# Mutating an antibody Fv against a VbhA antitoxin domain

Our target was the antitoxin VbhA domain-containing protein from Pseudomonadota.

Target sequence: MDADFLSWQRHRAVENAVASQRLEGLEVDAETIADMHRIADGEVTTEEIVEKVKRRILAGEFGI

Starting Fv, with heavy and light chains each numbered sequentially: VH: QVQLVQSGAEVKKPGASVKVSCKASGYTFTSYWINWVRQAPRQGLEWMGMIDSDDGDTRYAQKFKDRVTMTRDTSTSTVYMELSSLRSEDTAVYYCARMSYYFTLGVLLDYWGQGTLVTVSS VL: DIVMTQTPLSLSVTPGQPASISCRSSESLLNINGLNYLYWYLHKPGQPPQLLIYLADLRQSGVPDRFSGSGSGTDFTLKISRVEAEDVGVYYCMQGLQVTPTFGGGTKVEIK

Predicted structure:
Amino acid sequence: MDADFLSWQRHRAVENAVASQRLEGLEVDAETIADMHRIADGEVTTEEIVEKVKRRILAGEFGI
Amino acid sequence: QVQLVQSGAEVKKPGASVKVSCKASGYTFTSYWINWVRQAPRQGLEWMGMIDSDDGDTRYAQKFKDRVTMTRDTSTSTVYMELSSLRSEDTAVYYCARMSYYFTLGVLLDYWGQGTLVTVSS
Amino acid sequence: DIVMTQTPLSLSVTPGQPASISCRSSESLLNINGLNYLYWYLHKPGQPPQLLIYLADLRQSGVPDRFSGSGSGTDFTLKISRVEAEDVGVYYCMQGLQVTPTFGGGTKVEIK
Repeated sequence: MDADFLSWQRHRAVENAVASQRLEGLEVDAETIADMHRIADGEVTTEEIVEKVKRRILAGEFGI
Repeated sequence: QVQLVQSGAEVKKPGASVKVSCKASGYTFTSYWINWVRQAPRQGLEWMGMIDSDDGDTRYAQKFKDRVTMTRDTSTSTVYMELSSLRSEDTAVYYCARMSYYFTLGVLLDYWGQGTLVTVSS
Repeated sequence: DIVMTQTPLSLSVTPGQPASISCRSSESLLNINGLNYLYWYLHKPGQPPQLLIYLADLRQSGVPDRFSGSGSGTDFTLKISRVEAEDVGVYYCMQGLQVTPTFGGGTKVEIK
């Protein structure tokens, strides 16, 4: 299975997860979607995304 | 400060309906979903459903789907949960709770109302 | 639905001593973004449930640092480094990965 097909599968998984959230009417922010695609491309690690989410929380971006 | 204030305790007979209110303050009401969770005596916590405060869209637990209706009034920043065809096993404390950005944070219930006791007895 | 199993069912702790509560899920709570969608709540008598820990290991604002969460996938732990009288209540884990969240059965913590 070549690298282009595996990349396609990872991006389809992201799009399916986003579509599932939208069908349920839940908000999905554009930066989160972009970060999931960056993971699928290998541009960032999940550890980097976890740290980014923690920074966004501390910055008050989610109101919690 | 975020606050969810619920309506007072109710006593109902089997077969009746109850409508519990949850008034939100201290945040932008339309930016967060409200969930309802109940606890029957000597039981654990049970999720009932949730409502988008912005457009009124709802998701209900399968167990309650045919008996529960959730609504909201953006002019008063209030959500309502109505449970019909009450039975004795519906005796419980009913809580509303606030949820943020589901895709990023999942079902995170950060602030809870004080609870509303509903007693169903003959 | 994802089944959440807590152990022990109850815990009697000498004040000042540590406590540990286990939570196991029937499916992995680790999402493709690297986050574990596991939450801990404390339900004290006469009060609403209180969020302690979200996303497995993040402490909610106002929660003392003696509370910590850990774990990944299907196995999670809540630790209280020094139990105080105010910590008495029933602790619940919850999965918030699915739209239909589910709670564990609870762990009652008492002072002996």

All the structures and outcomes here came from computation, and none was measured by experiment.

## Heavy Tyr101 to Lys, light Asn33 to Ile

Consider heavy Tyr101 to Lys with light Asn33 to Ile. Relative to the start, predicted affinity was greatly raised. The tyrosine had rested against target Glu27 and Phe62, whereas the lysine made a backbone-to-backbone hydrogen bond with Glu27. Isoleucine kept the asparagine's contact with target Met36, plausibly a better match for that nonpolar side chain. We could not divide the credit, and the pair became our baseline.

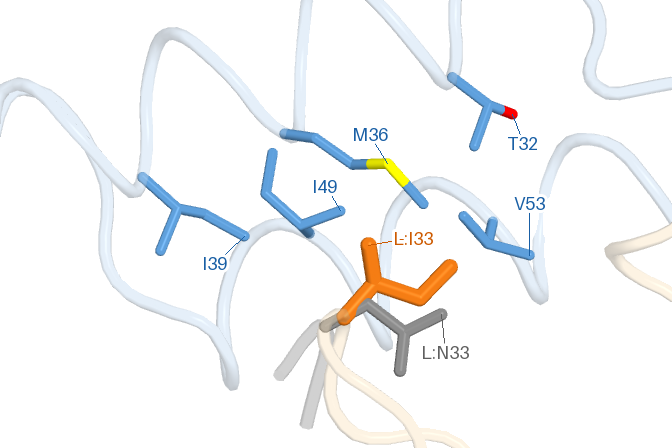
Light Asn33 to Ile near target Met36, Ile39 and Ile49, with the old side chain gray, the new one orange and target residues blue. The close-ups each come from a single predicted structure, whose polar contacts are dashed; the text follows the consensus of the predictions, so the two can differ.

## Heavy Phe103 to Ile

Next came heavy Phe103 to Ile. The computed verdict was a loss. Isoleucine preserved the backbone bond to target Glu27 and the contacts with Gln21 and Val28, but touched Leu26 in place of Met36. Perhaps a short, branched side chain fitted this surface less well than a flat ring. Phenylalanine stayed.

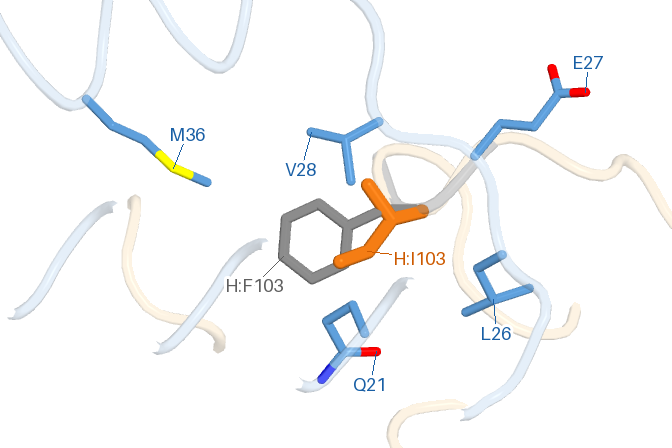
Heavy Phe103 to Ile among target Gln21, Leu26, Val28 and Met36.

## Heavy Thr104 to Asn

Carrying heavy Thr104 to Asn, the modelled complex appeared more stable than the baseline. Like threonine, asparagine hydrogen-bonded to target Thr32 and lay against Phe62, but it also reached Val53. Its slightly greater length may have improved the fit while preserving the polar bond. This mutation joined the baseline.

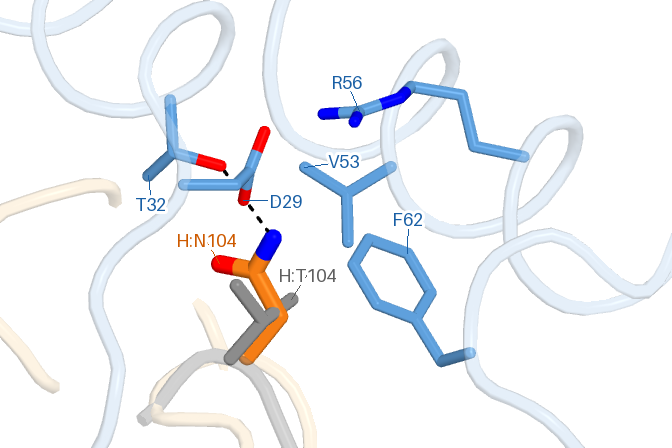
Heavy Thr104 to Asn beside target Thr32, Val53 and Phe62.

## Heavy Phe103 to Gln

Per the model, heavy Phe103 to Gln probably impaired recognition of the target. The backbone bond to target Glu27 survived, but the side chain gave up Thr32 and Met36 and met Leu26. A flexible amide was presumably a poor substitute for a ring on this largely nonpolar patch, and the baseline stood.

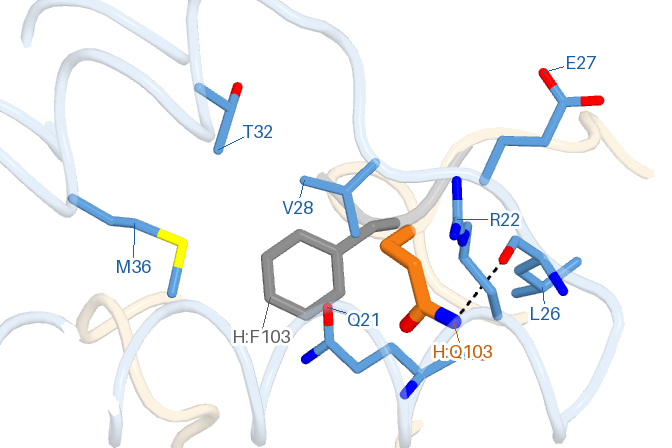
Heavy Phe103 to Gln with target Leu26, Glu27, Thr32 and Met36.

## Heavy Trp33 to Gln

Now consider heavy Trp33 to Gln. Predicted affinity was neither clearly raised nor lowered. Tryptophan had covered target Gly25 and hydrogen-bonded to its backbone, while glutamine only grazed Glu24 and Gly25. Heavy Arg59 also lost its bond to the backbone of target Leu23. These contacts apparently contributed little, and the variant was not kept.

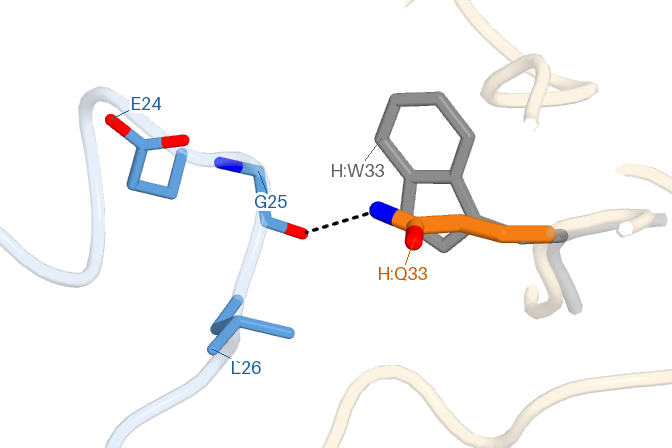
Heavy Trp33 to Gln next to target Glu24, Gly25 and Leu26.

## Light Ile33 to Leu

For light Ile33 to Leu, the computed verdict was neutral. Both isomers touched target Met36, with leucine exchanging Ile39 for Thr32 and Ile49. Meanwhile, heavy Phe103 lost target Thr32 and heavy Asn104 lost target Val53, so the gains and losses may have cancelled. Isoleucine remained.

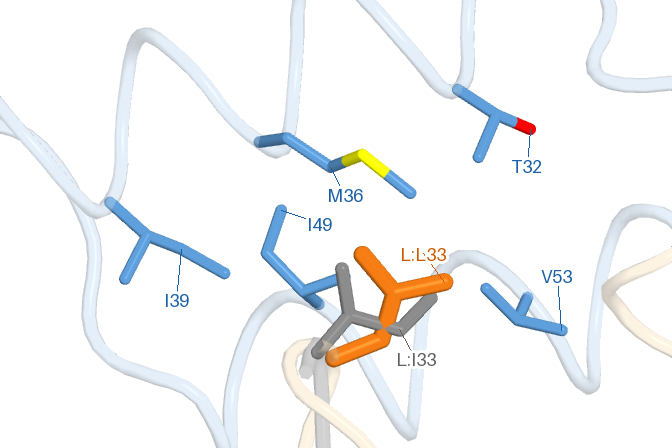
Light Ile33 to Leu among target Thr32, Met36, Ile39 and Ile49.

## Heavy Asn104 to Arg, light Leu30 to Glu

With heavy Asn104 to Arg and light Leu30 to Glu, the modelled complex appeared far less stable than the baseline. Arginine kept the bond to target Thr32, bonded to the Glu31 backbone and formed a salt bridge with Asp35. However, it left target Phe62 and brought its positive charge near Lys52 and Arg56, while heavy Trp33 and Arg59 lost their bonds to the target backbone.

Bulk and repulsion may have outweighed the new bonds. Light position 30 had no persistent target contact in either form, though we could not exclude an effect there. Both mutations were dropped.

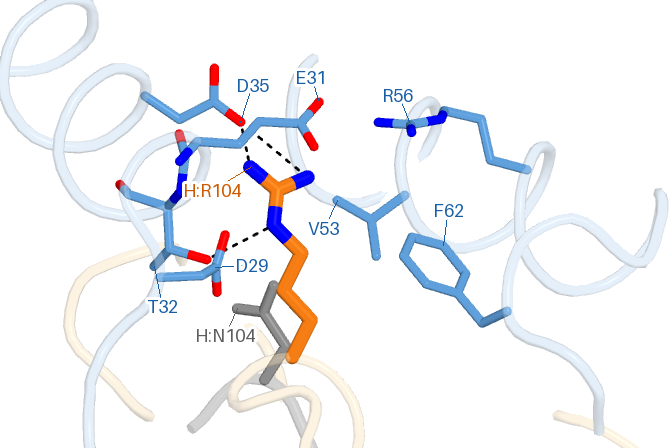
Heavy Asn104 to Arg near target Glu31, Thr32, Asp35 and Arg56.

## Heavy Val107 to Arg

According to the model, heavy Val107 to Arg probably enhanced recognition. Valine had made no lasting contact with the target. Arginine formed a salt bridge with target Glu24, hydrogen-bonded to that residue's backbone and lay along Leu26. Its length and charge seemed to put an idle position to work, and it entered the baseline.

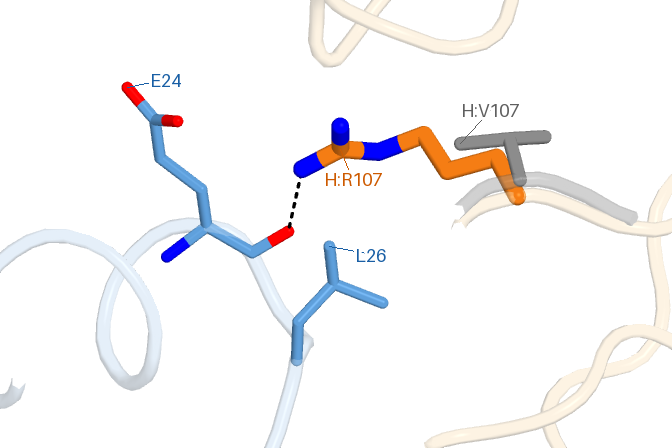
Heavy Val107 to Arg with target Glu24 and Leu26.

## Heavy Phe103 to Trp, light Leu58 to Ile

Take heavy Phe103 to Trp with light Leu58 to Ile. Relative to the baseline, expected affinity was lowered. Phenylalanine at this stage touched target Gln21, Val28 and Thr32, and tryptophan added Leu26, Met36 and a hydrogen bond to Gln21. But light Ile58 kept target Lys54 without Ile57, and heavy Arg107 lost its bond to the target Glu24 backbone. The larger ring may have disturbed its neighbors, although either mutation could have been responsible. Neither was kept.

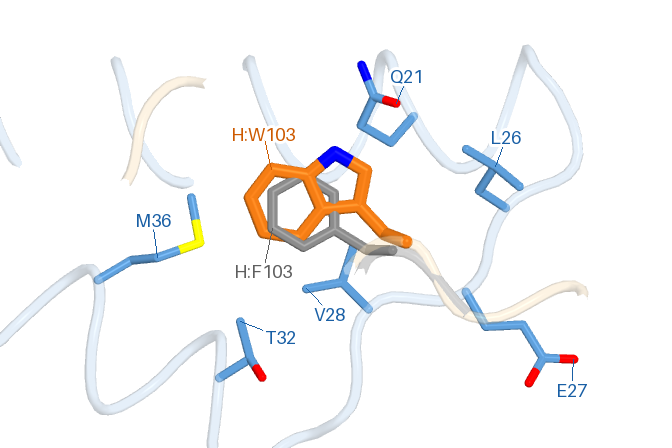
Heavy Phe103 to Trp among target Gln21, Leu26, Val28 and Met36.

## Heavy Gly106 to Val, light Val99 to Lys

Heavy Gly106 to Val was scored with light Val99 to Lys. The predicted verdict was a large loss. Glycine had only brushed target Leu26, and its replacement met Ile57. Lysine touched target Glu24 as its predecessor had, without forming a salt bridge. Hydrogen bonds from the heavy chain to target Leu23, Gly25 and Asp29 disappeared. Possibly the heavy loop needed glycine's flexibility, but the pairing left the cause open. The baseline held.

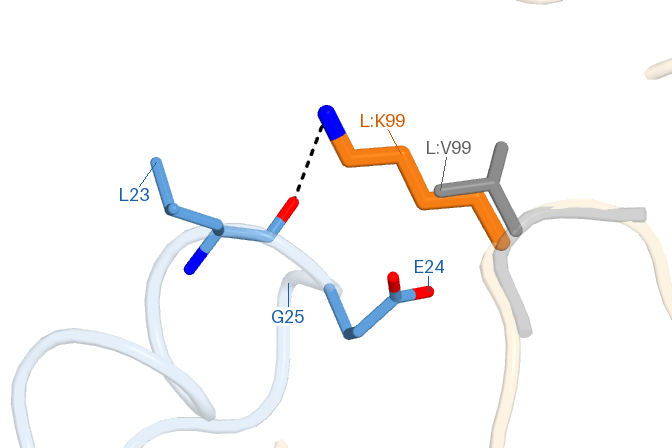
Light Val99 to Lys near target Leu23, Glu24 and Gly25, with the old binder superimposed on the new pose.

## Heavy Asn104 to Leu

Carrying heavy Asn104 to Leu, the computed complex appeared less stable. In this baseline, asparagine hydrogen-bonded to target Asp29 and Thr32. Leucine sat against Thr32, Val53 and Phe62 but could supply neither bond, and heavy Arg107 lost some of its contacts too. Since the two side chains were similar in size, polarity seemed to matter. Asparagine stayed.

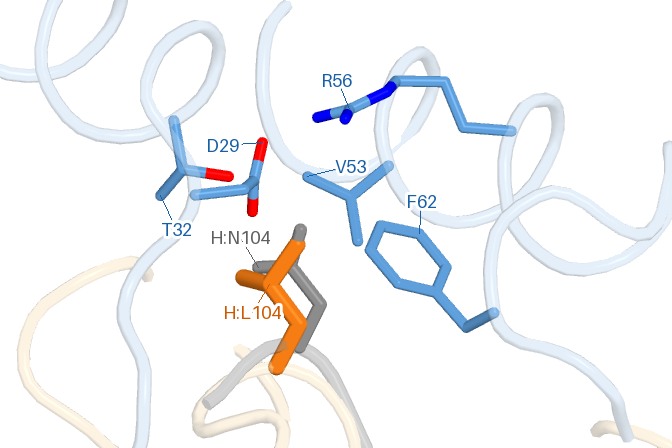
Heavy Asn104 to Leu beside target Asp29, Thr32, Val53 and Phe62.

## Heavy Phe103 to Glu, light Leu58 to Glu

Per the model, heavy Phe103 to Glu with light Leu58 to Glu probably impaired recognition. Light Glu58 gained a salt bridge to target Lys54 but lost Ile57. Heavy Glu103 traded target Thr32 for Leu26, and heavy Asn104 lost its bond to target Asp29. A negative charge against target Leu26 and Val28 may have cost more than the bridge returned, though the effects were not separated. The pair was set aside.

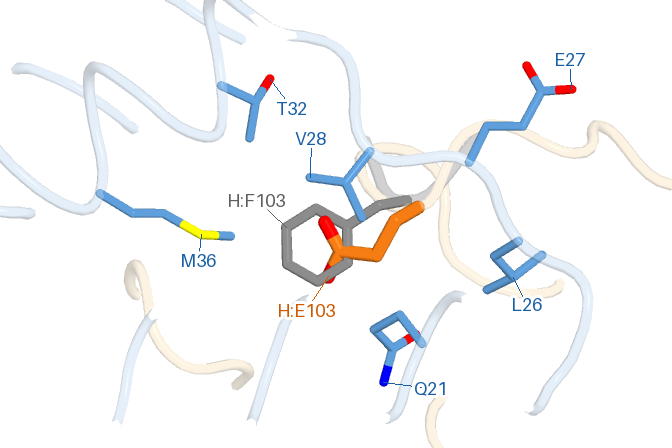
Heavy Phe103 to Glu with target Gln21, Leu26, Val28 and Thr32.

## Heavy Arg59 to Tyr, heavy Asn104 to Tyr

Consider heavy Arg59 to Tyr with heavy Asn104 to Tyr. Predicted affinity was sharply lowered. Heavy Tyr59 retained the bond to the target Leu23 backbone and added contact with Glu24. Heavy Tyr104 still bonded to target Thr32, but no longer to Asp29. Its ring may have been too bulky, although the contacts alone did not explain so large a drop. Neither mutation went forward.

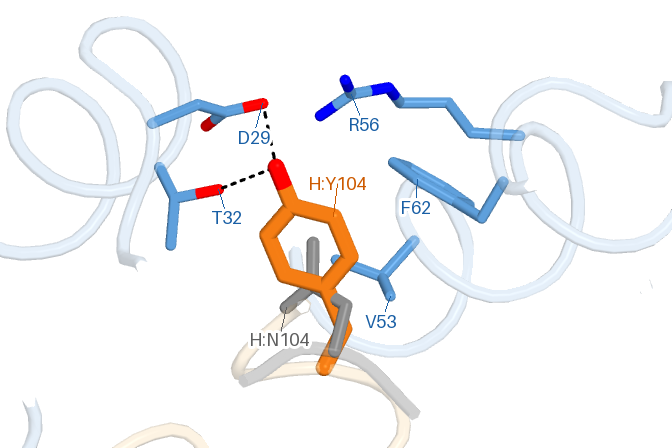
Heavy Asn104 to Tyr near target Asp29, Thr32, Val53 and Phe62.

## Heavy Asp110 to Glu

Heavy Asp110 to Glu drew a neutral computed verdict. The longer side chain settled against target Ile64, which aspartate had only skimmed, while heavy Arg107 lost its salt bridge with target Glu24. These changes perhaps offset each other, and aspartate remained.

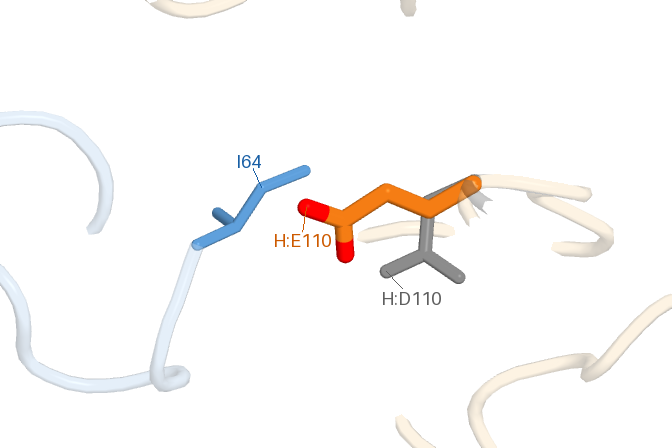
Heavy Asp110 to Glu beside target Ile64.

## Heavy Trp33 to Gly, light Tyr54 to Phe

With heavy Trp33 to Gly and light Tyr54 to Phe, the modelled complex appeared about as stable as the baseline. Glycine gave up the contacts with target Gly25, again suggesting that the tryptophan was dispensable. Phenylalanine met target Ile57 and Ile64 just as tyrosine had, so the hydroxyl seemed unimportant. The baseline was unchanged.

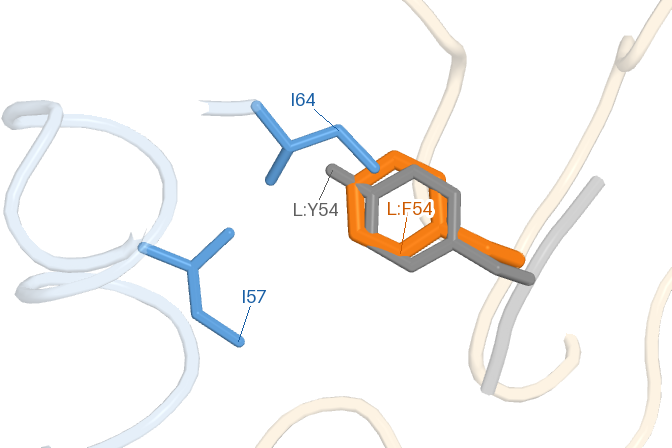
Light Tyr54 to Phe with target Ile57 and Ile64.

## The mutations carried forward

The best design combined heavy Tyr101 to Lys, Thr104 to Asn and Val107 to Arg with light Asn33 to Ile. It was predicted to bind far better than the start.

Final sequence: VH: QVQLVQSGAEVKKPGASVKVSCKASGYTFTSYWINWVRQAPRQGLEWMGMIDSDDGDTRYAQKFKDRVTMTRDTSTSTVYMELSSLRSEDTAVYYCARMSKYFNLGRLLDYWGQGTLVTVSS VL: DIVMTQTPLSLSVTPGQPASISCRSSESLLNIIGLNYLYWYLHKPGQPPQLLIYLADLRQSGVPDRFSGSGSGTDFTLKISRVEAEDVGVYYCMQGLQVTPTFGGGTKVEIK

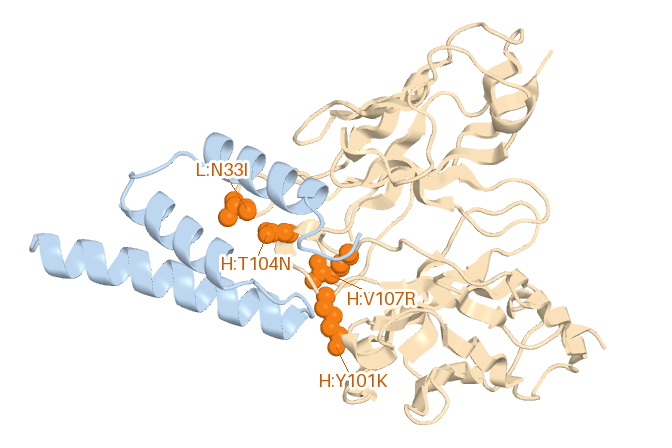
The whole final complex, with the target pale blue, the binder pale orange and side chains that differ from the start as orange spheres.

So what did this target want? The predictions favored an interface centered on the heavy chain's CDR3 loop, whose backbone at positions 101 and 103 paired with target Glu27. They preferred phenylalanine at heavy 103, a compact, polar asparagine at heavy 104 for target Asp29 and Thr32, and arginine at heavy 107 for target Glu24. Around these lay nonpolar contacts: heavy Leu105 and light Tyr54 against target Ile57 and Ile64, light Leu35 against target Val50 and Val53, and isoleucine or leucine at light 33 against target Met36.

The predictions tolerated large changes at heavy 33 and conservative ones at heavy 110 and light 54. They disfavored every replacement tried for heavy Phe103, as well as leucine at heavy 104. On the evidence of paired mutations only, they also argued against bulky residues at heavy 104, and against combining valine at heavy 106 with lysine at light 99.